# Mutations in a minibinder designed against a Pseudomonas polyketide cyclase / dehydrase

The target was a Pseudomonas protein of the polyketide cyclase / dehydrase and lipid transport family.

Target sequence: MPTLQITTLIPGRKPEDVLEFCLEGINFPKIFPERITPLGHVDLSLLRIEAGRQFRFRHWMFNVIPMNWTVVIREVGEMHFIDEMLKGPMRAFRHEHRVAAGEGGTLYTDRVTYSALGGAPLEWLLVNGYMRRIFEARHRNMLELLK

Starting binder sequence: MTKEERQKKNMEVFNTLPDDVKRLALSILKMFLDAMDLSMALKAAAEASGDEEEYGFSNYVSLEDPSNREYYEDLLALYDEGSRQMQ

Here is the predicted structure of the unmutated complex.
Amino acid sequence: MPTLQITTLIPGRKPEDVLEFCLEGINFPKIFPERITPLGHVDLSLLRIEAGRQFRFRHWMFNVIPMNWTVVIREVGEMHFIDEMLKGPMRAFRHEHRVAAGEGGTLYTDRVTYSALGGAPLEWLLVNGYMRRIFEARHRNMLELLK
Amino acid sequence: MTKEERQKKNMEVFNTLPDDVKRLALSILKMFLDAMDLSMALKAAAEASGDEEEYGFSNYVSLEDPSNREYYEDLLALYDEGSRQMQ
């Protein structure tokens, strides 16, 4: 299963502050580079990432193609959390969010392990570039929001 | 990787596929390219009317973003050459 990992230094922020930002559910649509619409009646200002919690949302690929997701939070630690797709457009999708102290700030890492329909050649042709584009943009949005 | 190296690798991977899988890949590439084109058109319409995204970020595709341009050009190159070979 392919793994995508992207690490970015966020200047001037402590690791606990960056993790706390990510644990607030309202910030997920703010950093994601394509539209996210919560499914169900959800107040995002009250939504927090907690182990065992499930989230349903619509991800709009290129802002135009709706894809429904159900994810579960598998674990929340002091320096990370992990979510996993239960239902969605992939065969498997596991996402680790990790923070660590870095020079003058926080090293934030997204690590995604995934499997898509069609196997390895189609994953390479159709999915790897798309995923890299998405997570690079997510990191740029985090940098902007956490200035 | 350089643009030429990436696009060559993409064609090498495409050439490993059975013909029916190549046709499926081309159909999906076409849908992706059409979705990106539509997204760019919607962005242009929103900019012309003065409407912007609520979240402070543009979620529509813009080729001014180098990662969008690189991805779009890679898909287009693969689709064009792959389609030509399958004619």

All structures and binding effects described here were predicted by computation, and none was measured in the laboratory.

## Phe32Met

Phe32, in the binder's second helix, packed against target Met61 and Phe62. Once it was replaced by methionine, the predicted interaction with the target was strengthened. Met32 kept the contact with Phe62, although not with Met61. A flexible hydrophobic chain may have fitted beside the target's ring more easily than a second rigid ring. This design became the incumbent, the best so far and the basis for further mutation.

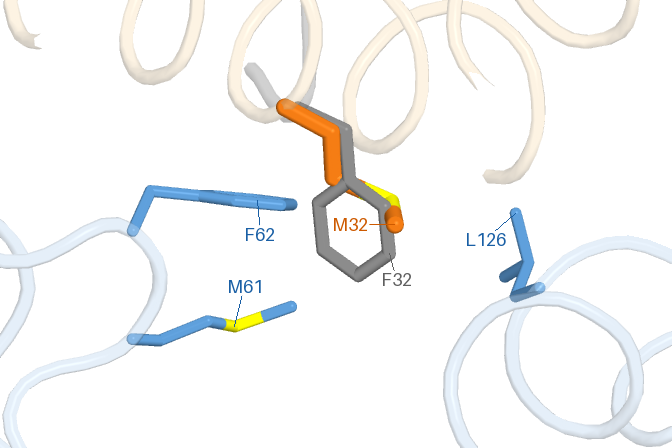
Phe32Met near target Met61, Phe62 and Leu126, with the old side chain in gray, the new one in orange and target residues in blue. Each close-up shows one of several predicted models, with close polar atoms joined by dashes; some don't hold up in repeat predictions, and the text doesn't count them.

## Tyr71Leu

Tyr71, in the binder's third helix, lay against target Phe62, Gly129, Tyr130 and Arg133. Tyr71Leu destabilized the modelled complex. Leucine reached the same residues, and binder Asn10 gained packing on target Leu125, so the contacts did not explain the decline. The mutation was not retained at this stage.

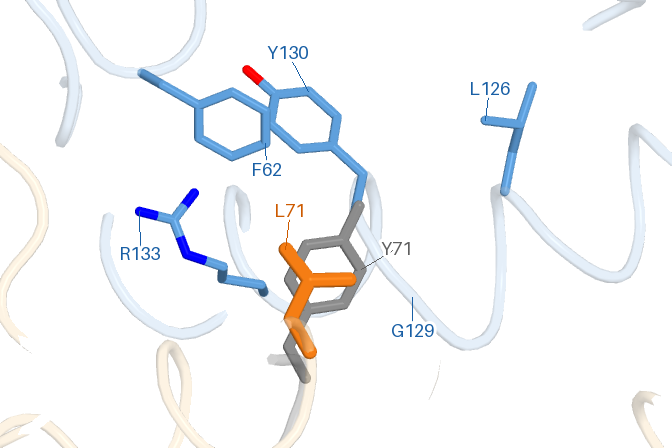
Tyr71Leu beside target Phe62, Gly129, Tyr130 and Arg133.

## Asn59Lys + Tyr71Leu

Tyr71Leu was next combined with a mutation at binder loop residue Asn59, which touched target Glu34. The pair was a predicted improvement on the incumbent, and both mutations were carried forward.

Lys59 hydrogen-bonded to the backbone of target Pro29 and Phe32 and packed on Pro33 and Glu34. Leu71 kept the tyrosine's partners except Gly129. Elsewhere, binder Tyr55 met target Arg35, while binder Asn10 gained packing on Leu125 and lost its hydrogen bond to Trp124. Since Tyr71Leu alone had been unfavorable, the gain probably came from lysine, whose long chain can bring an amino group to backbone carbonyls. Asn59Lys was not tested alone, however.

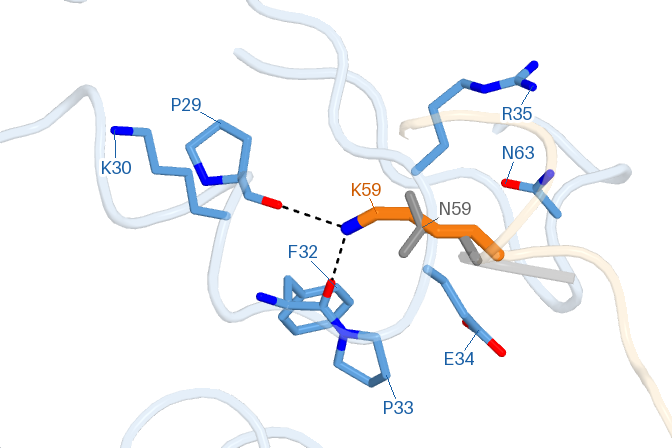
Asn59Lys beside target Pro29, Phe32, Pro33, Glu34 and Arg35.

## Leu24Val

Leu24, in the binder's second helix, only grazed target Leu122. The valine variant was predicted to be an improved binder and became the incumbent. Val24 made no persistent target contact, but the hydrogen bond from binder Asn10 to target Trp124 returned. The benefit was presumably indirect, perhaps through a small adjustment of the binder's helices.

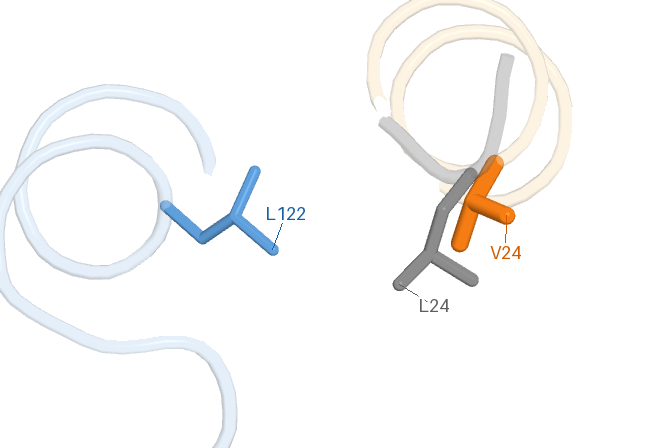
Leu24Val near target Leu122.

## Asn68Asp

Asn68, in the binder's third helix, hydrogen-bonded to target Arg133. Asn68Asp made predicted binding far weaker and was discarded. No reliable binding pose emerged, although aspartate might have been expected to pair with arginine. Loss of the amide's donor group, or repulsion from nearby binder Asp65, could have been responsible.

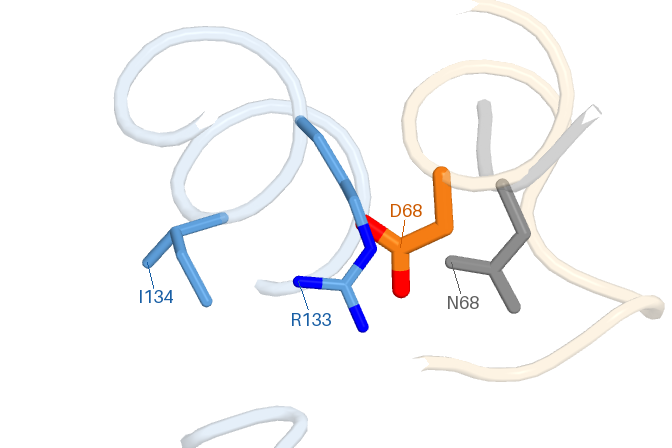
Asn68Asp near target Arg133 and Ile134, with the variant overlaid on the earlier design's pose.

## Leu42Met

Leu42, in the binder's second helix, made only marginal contact with target Val64. With methionine in its place, the predicted interaction was essentially preserved. Met42 did pack on Val64, but this apparently peripheral contact brought no clear benefit, and the incumbent stood.

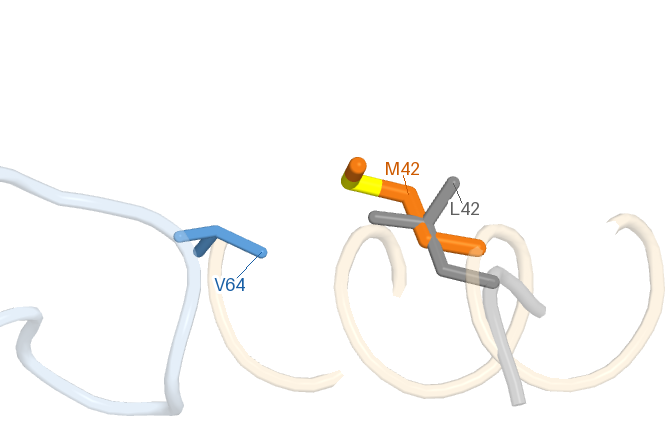
Leu42Met beside target Val64.

## Ala25Val + Met40Arg

Both positions lay in the binder's second helix, where Ala25 brushed target Leu122 and Leu126 and Met40 had no stable target contact. Together the mutations greatly destabilized the modelled complex and were rejected. The variant could not be placed on the target with confidence, and this design alone could not distinguish added bulk at position 25 from a new charge at position 40.

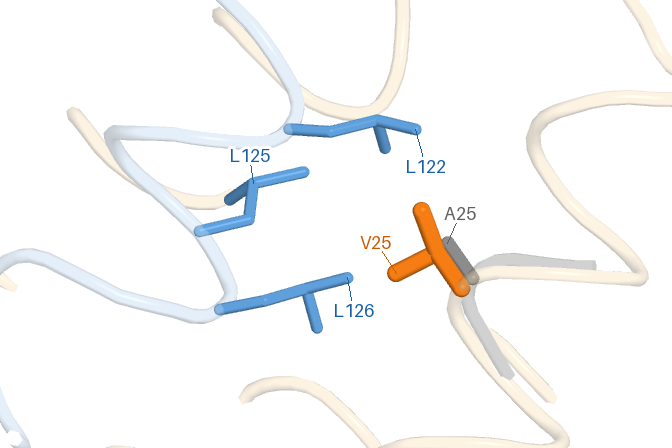
Ala25Val near target Leu122, Leu125 and Leu126, with the variant overlaid on the earlier design's pose.

## Ala25Val

Ala25, at the edge of target Leu122 and Leu126, was then mutated by itself. The prediction showed no real change from the incumbent, which was kept. Val25 packed on Leu122 while binder Val21 lost that contact, suggesting an even exchange. The preceding loss therefore pointed to Met40Arg, alone or in combination, possibly through an effect on the binder's own fold.

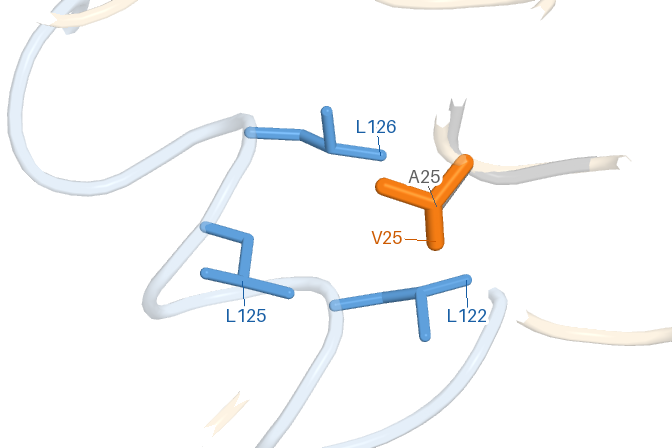
Ala25Val beside target Leu122, Leu125 and Leu126.

## Leu75Ile

Leu75, in the binder's third helix, lightly touched target Leu125. The isoleucine variant was predicted to be a severely impaired binder and was dropped. Ile75 had no lasting target contact, and binder Tyr55 lost its packing on target Arg35. These changes seemed small for so large an effect. Isoleucine branches close to the backbone and may have disturbed packing within the binder.

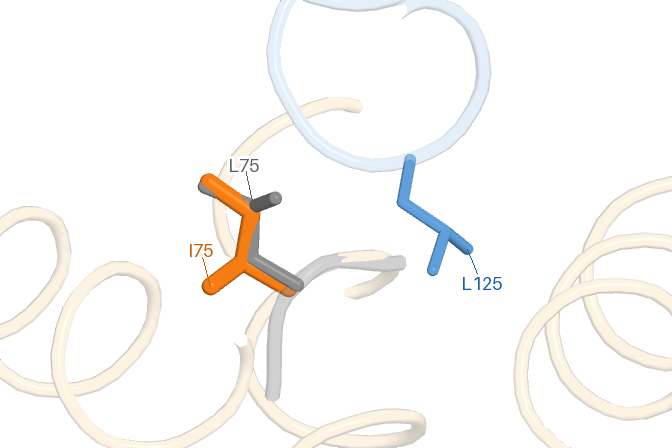
Leu75Ile near target Leu125.

## Leu17Lys

Leu17, in the loop after the binder's first helix, rested on target Pro121. Leu17Lys made predicted binding weaker and was not adopted. Lysine still reached Pro121, but binder Val21 no longer packed on target Leu122. A charged group was probably ill suited to this hydrophobic patch.

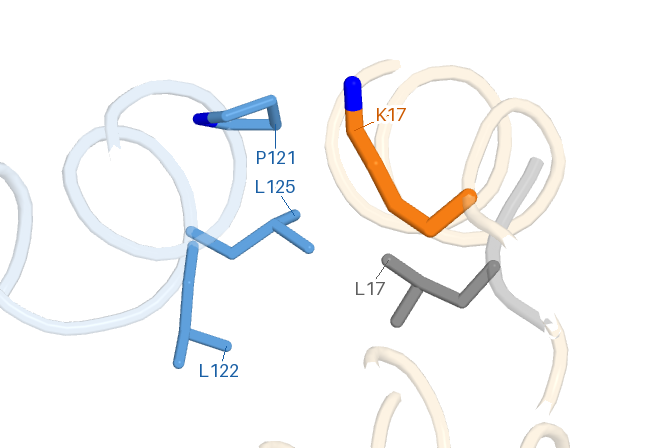
Leu17Lys beside target Pro121, Leu122 and Leu125.

## Met32Gln

In the incumbent, binder Met32 packed on target Met61 and Phe62. Once glutamine was introduced, the predicted interaction was badly undermined. The pose shifted, and Gln32 lay against target Met67 instead. Binder Leu38 lost its contact with target Val64, and binder Gly56 its backbone hydrogen bond to target Asn63. Glutamine resembles methionine in length and flexibility, so its polarity was the likely problem. Met32 was retained.

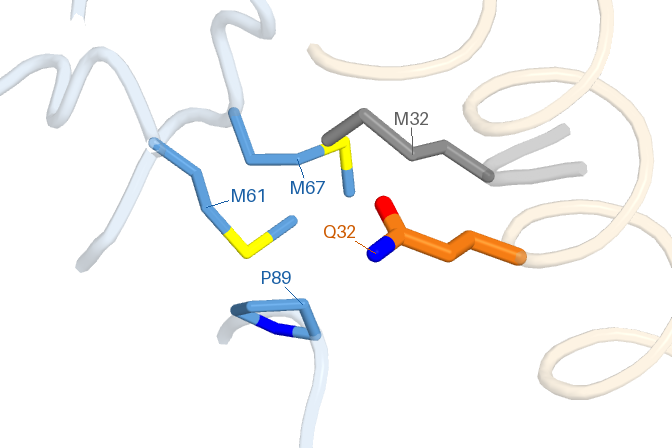
Met32Gln near target Met61, Met67 and Pro89, with the old binder overlaid on the new pose.

## Ala25Val + Asn68Asp

This design paired mutations at binder Ala25, which skimmed target Leu122 and Leu126, and binder Asn68, which hydrogen-bonded to target Arg133. The combination strongly destabilized the predicted complex and was set aside. As with Asn68Asp alone, no dependable pose was found. Because Ala25Val alone had been neutral, aspartate was the probable cause.

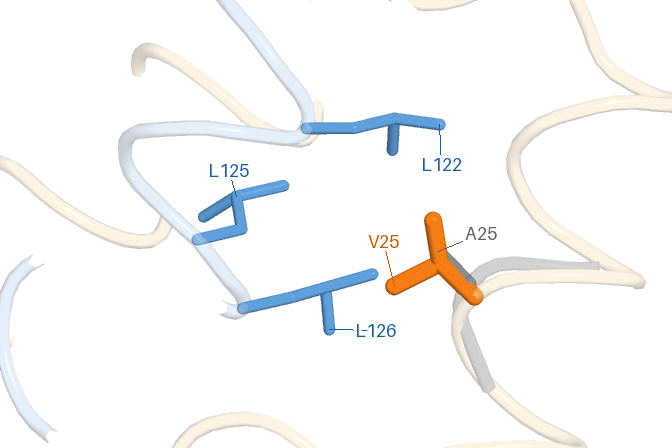
Ala25Val near target Leu122, Leu125 and Leu126, with the double variant overlaid on the earlier design's pose.

## Leu29Ile

Leu29, in the binder's second helix, packed against target Leu126. Leu29Ile was a predicted regression from the incumbent and was not kept. Ile29 made no consistent target contact, binder Val21 lost target Leu122, and binder Asn10 packed on target Trp124 instead of hydrogen-bonding to it. Leucine's more distant branch point probably gave it the shape needed to reach Leu126.

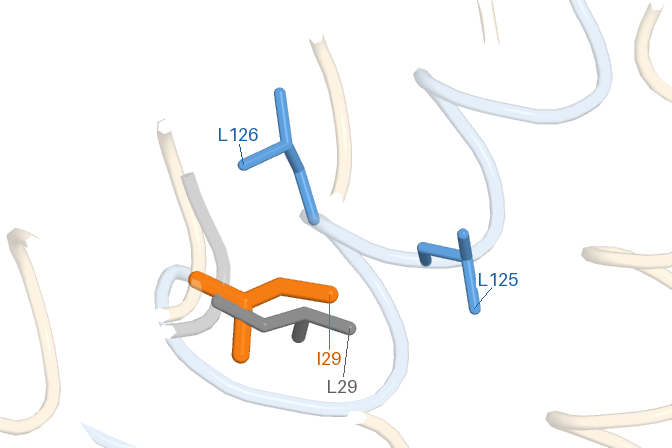
Leu29Ile near target Leu125 and Leu126.

## Ser39Met

Ser39, in the binder's second helix, packed on target Phe62 and hydrogen-bonded to its backbone. The methionine variant was modelled as a greatly impaired binder and was rejected. Met39 lay against target Asn63 and Val64, without the hydrogen bond. Binder Ala35, Leu38 and Gly56 also lost their respective contacts with target Ile65, Val64 and Asn63. The larger side chain appeared to pry the binder from this part of the target.

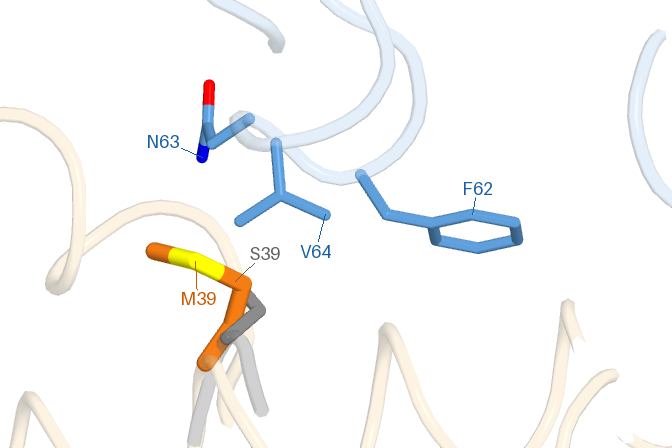
Ser39Met beside target Phe62, Asn63 and Val64.

## Val13Ile

Val13, in the binder's first helix, contacted target Pro121, Trp124 and Leu125. Val13Ile made predicted binding no different, and the incumbent remained. Isoleucine kept the same partners, suggesting room for a slightly larger hydrophobic residue. A new hydrogen bond from binder Tyr55 to the backbone of target Pro29 brought no evident advantage.

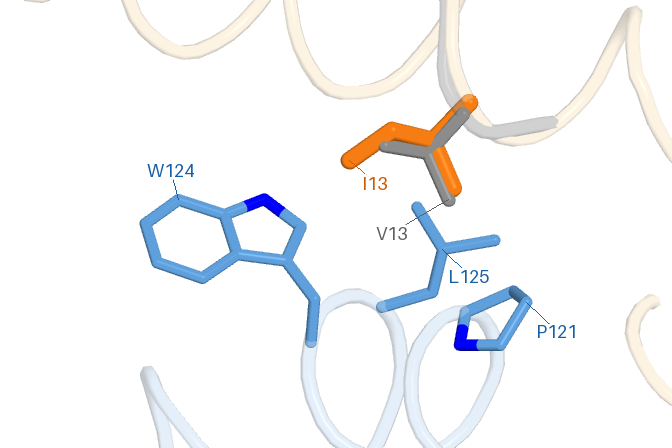
Val13Ile beside target Pro121, Trp124 and Leu125.

## Ser39Asn

Binder Ser39, with its packing and backbone hydrogen bond at target Phe62, was next replaced by asparagine. Once this change was made, the predicted interaction was severely undermined, and the design was discarded. No trustworthy pose was obtained, although asparagine can also form hydrogen bonds. Taken with Ser39Met, this suggested that the site depended on serine's small size and hydroxyl geometry.

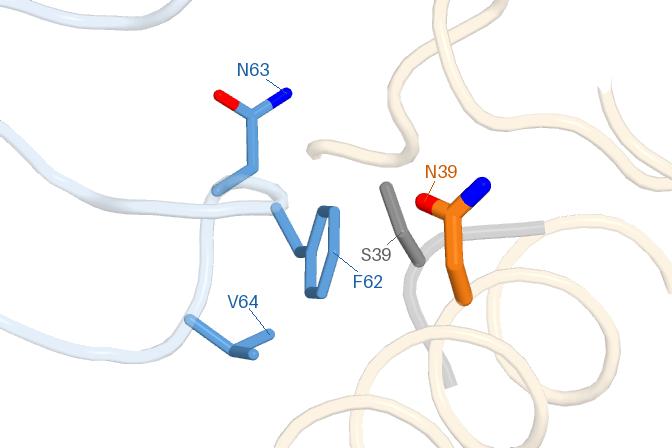
Ser39Asn near target Phe62, Asn63 and Val64.

## Leu42Met + Gly56Glu

Binder Leu42 just reached target Val64, while the backbone of binder loop residue Gly56 hydrogen-bonded to target Asn63. The two mutations heavily destabilized the modelled complex and were not carried forward. The binding pose became uncertain. Leu42Met alone had been neutral, which implicated Gly56Glu. Glutamate may have crowded the target or disfavored a backbone conformation readily available to glycine.

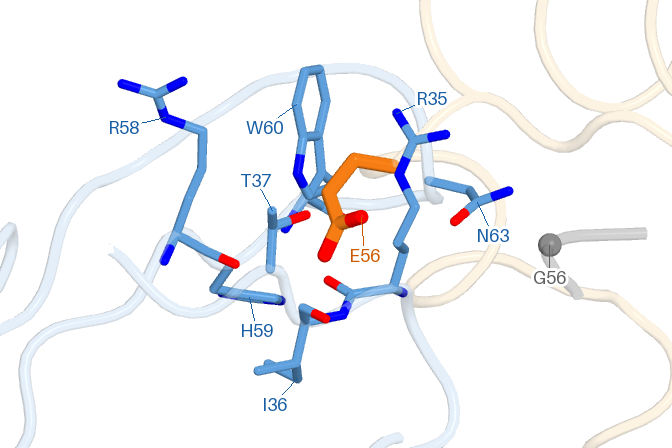
Gly56Glu near target Arg35, Ile36, Trp60 and Asn63, with the variant overlaid on the earlier design's pose.

## Phe57Ala + Tyr60Leu

In the same binder loop, Phe57 had no sustained target contact in the incumbent, and Tyr60 packed on target Asn63. The pair was a large predicted regression and was rejected. Ala57 also stayed clear of the target and Leu60 still touched Asn63, but binder Tyr55 lost its contact with target Arg35. The aromatic rings may have supported the loop's shape, although the two effects could not be separated.

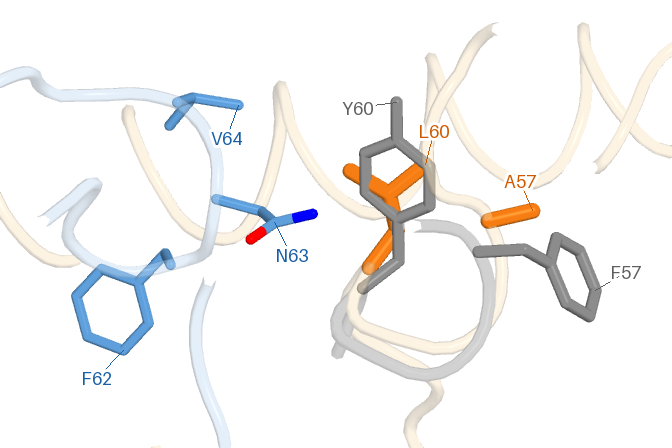
Tyr60Leu and Phe57Ala, shown with target Phe62, Asn63 and Val64.

## The best design and what the target favored

The best design carried Leu24Val + Phe32Met + Asn59Lys + Tyr71Leu. It was predicted to bind far better than the starting design, with a confidently modelled interface.

Final binder sequence: MTKEERQKKNMEVFNTLPDDVKRVALSILKMMLDAMDLSMALKAAAEASGDEEEYGFSKYVSLEDPSNRELYEDLLALYDEGSRQMQ

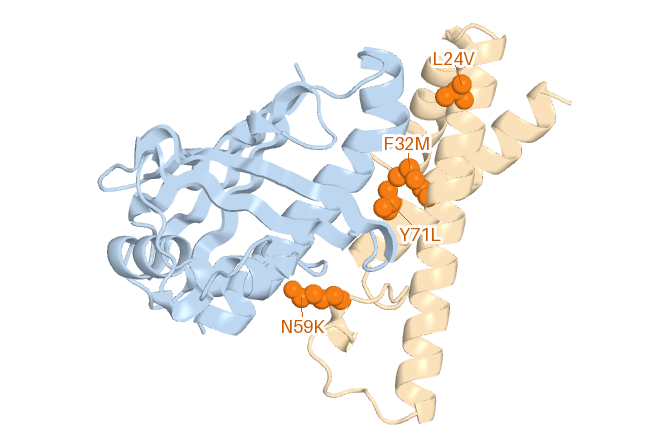
The final complex, with the target in pale blue, the binder in pale orange and side chains that differ from the start as orange spheres.

The predictions favored hydrophobic cover for two target patches. The helical patch of Pro121, Trp124, Leu125 and Leu126 was met by binder Val13, Phe14, Leu17, Ile28, Leu29 and Leu78, with Val21 on neighboring Leu122 and Asn10 hydrogen-bonding to Trp124. Isoleucine was tolerated at position 13, but leucine was preferred at 17 and 29. The second patch, around target Phe62, was met by binder Met32, Ala35, Met36, Leu38, Val61 and Leu71. Position 32 favored a flexible nonpolar chain, while Leu71 was accepted only alongside Lys59.

Among polar contacts, the models favored a small hydroxyl at binder position 39 for the backbone of target Phe62, and lysine at 59 for the backbone of target Pro29 and Phe32. Glycine at 56 appeared to suit target Asn63. Neutral Asn68 was preferred opposite target Arg133, and binder Asp65 and Ser67 engaged target Arg140, although those two were never varied.

The predictions argued against larger residues at binder position 39, glutamine at 32, aspartate at 68, lysine at 17 and isoleucine at 29 or 75. Less directly, they disfavored Met40Arg, Gly56Glu and the joint removal of the rings at 57 and 60. Added packing at 25 or 42 brought no predicted gain, whereas positions 24 and 75 mattered despite having little contact with the target.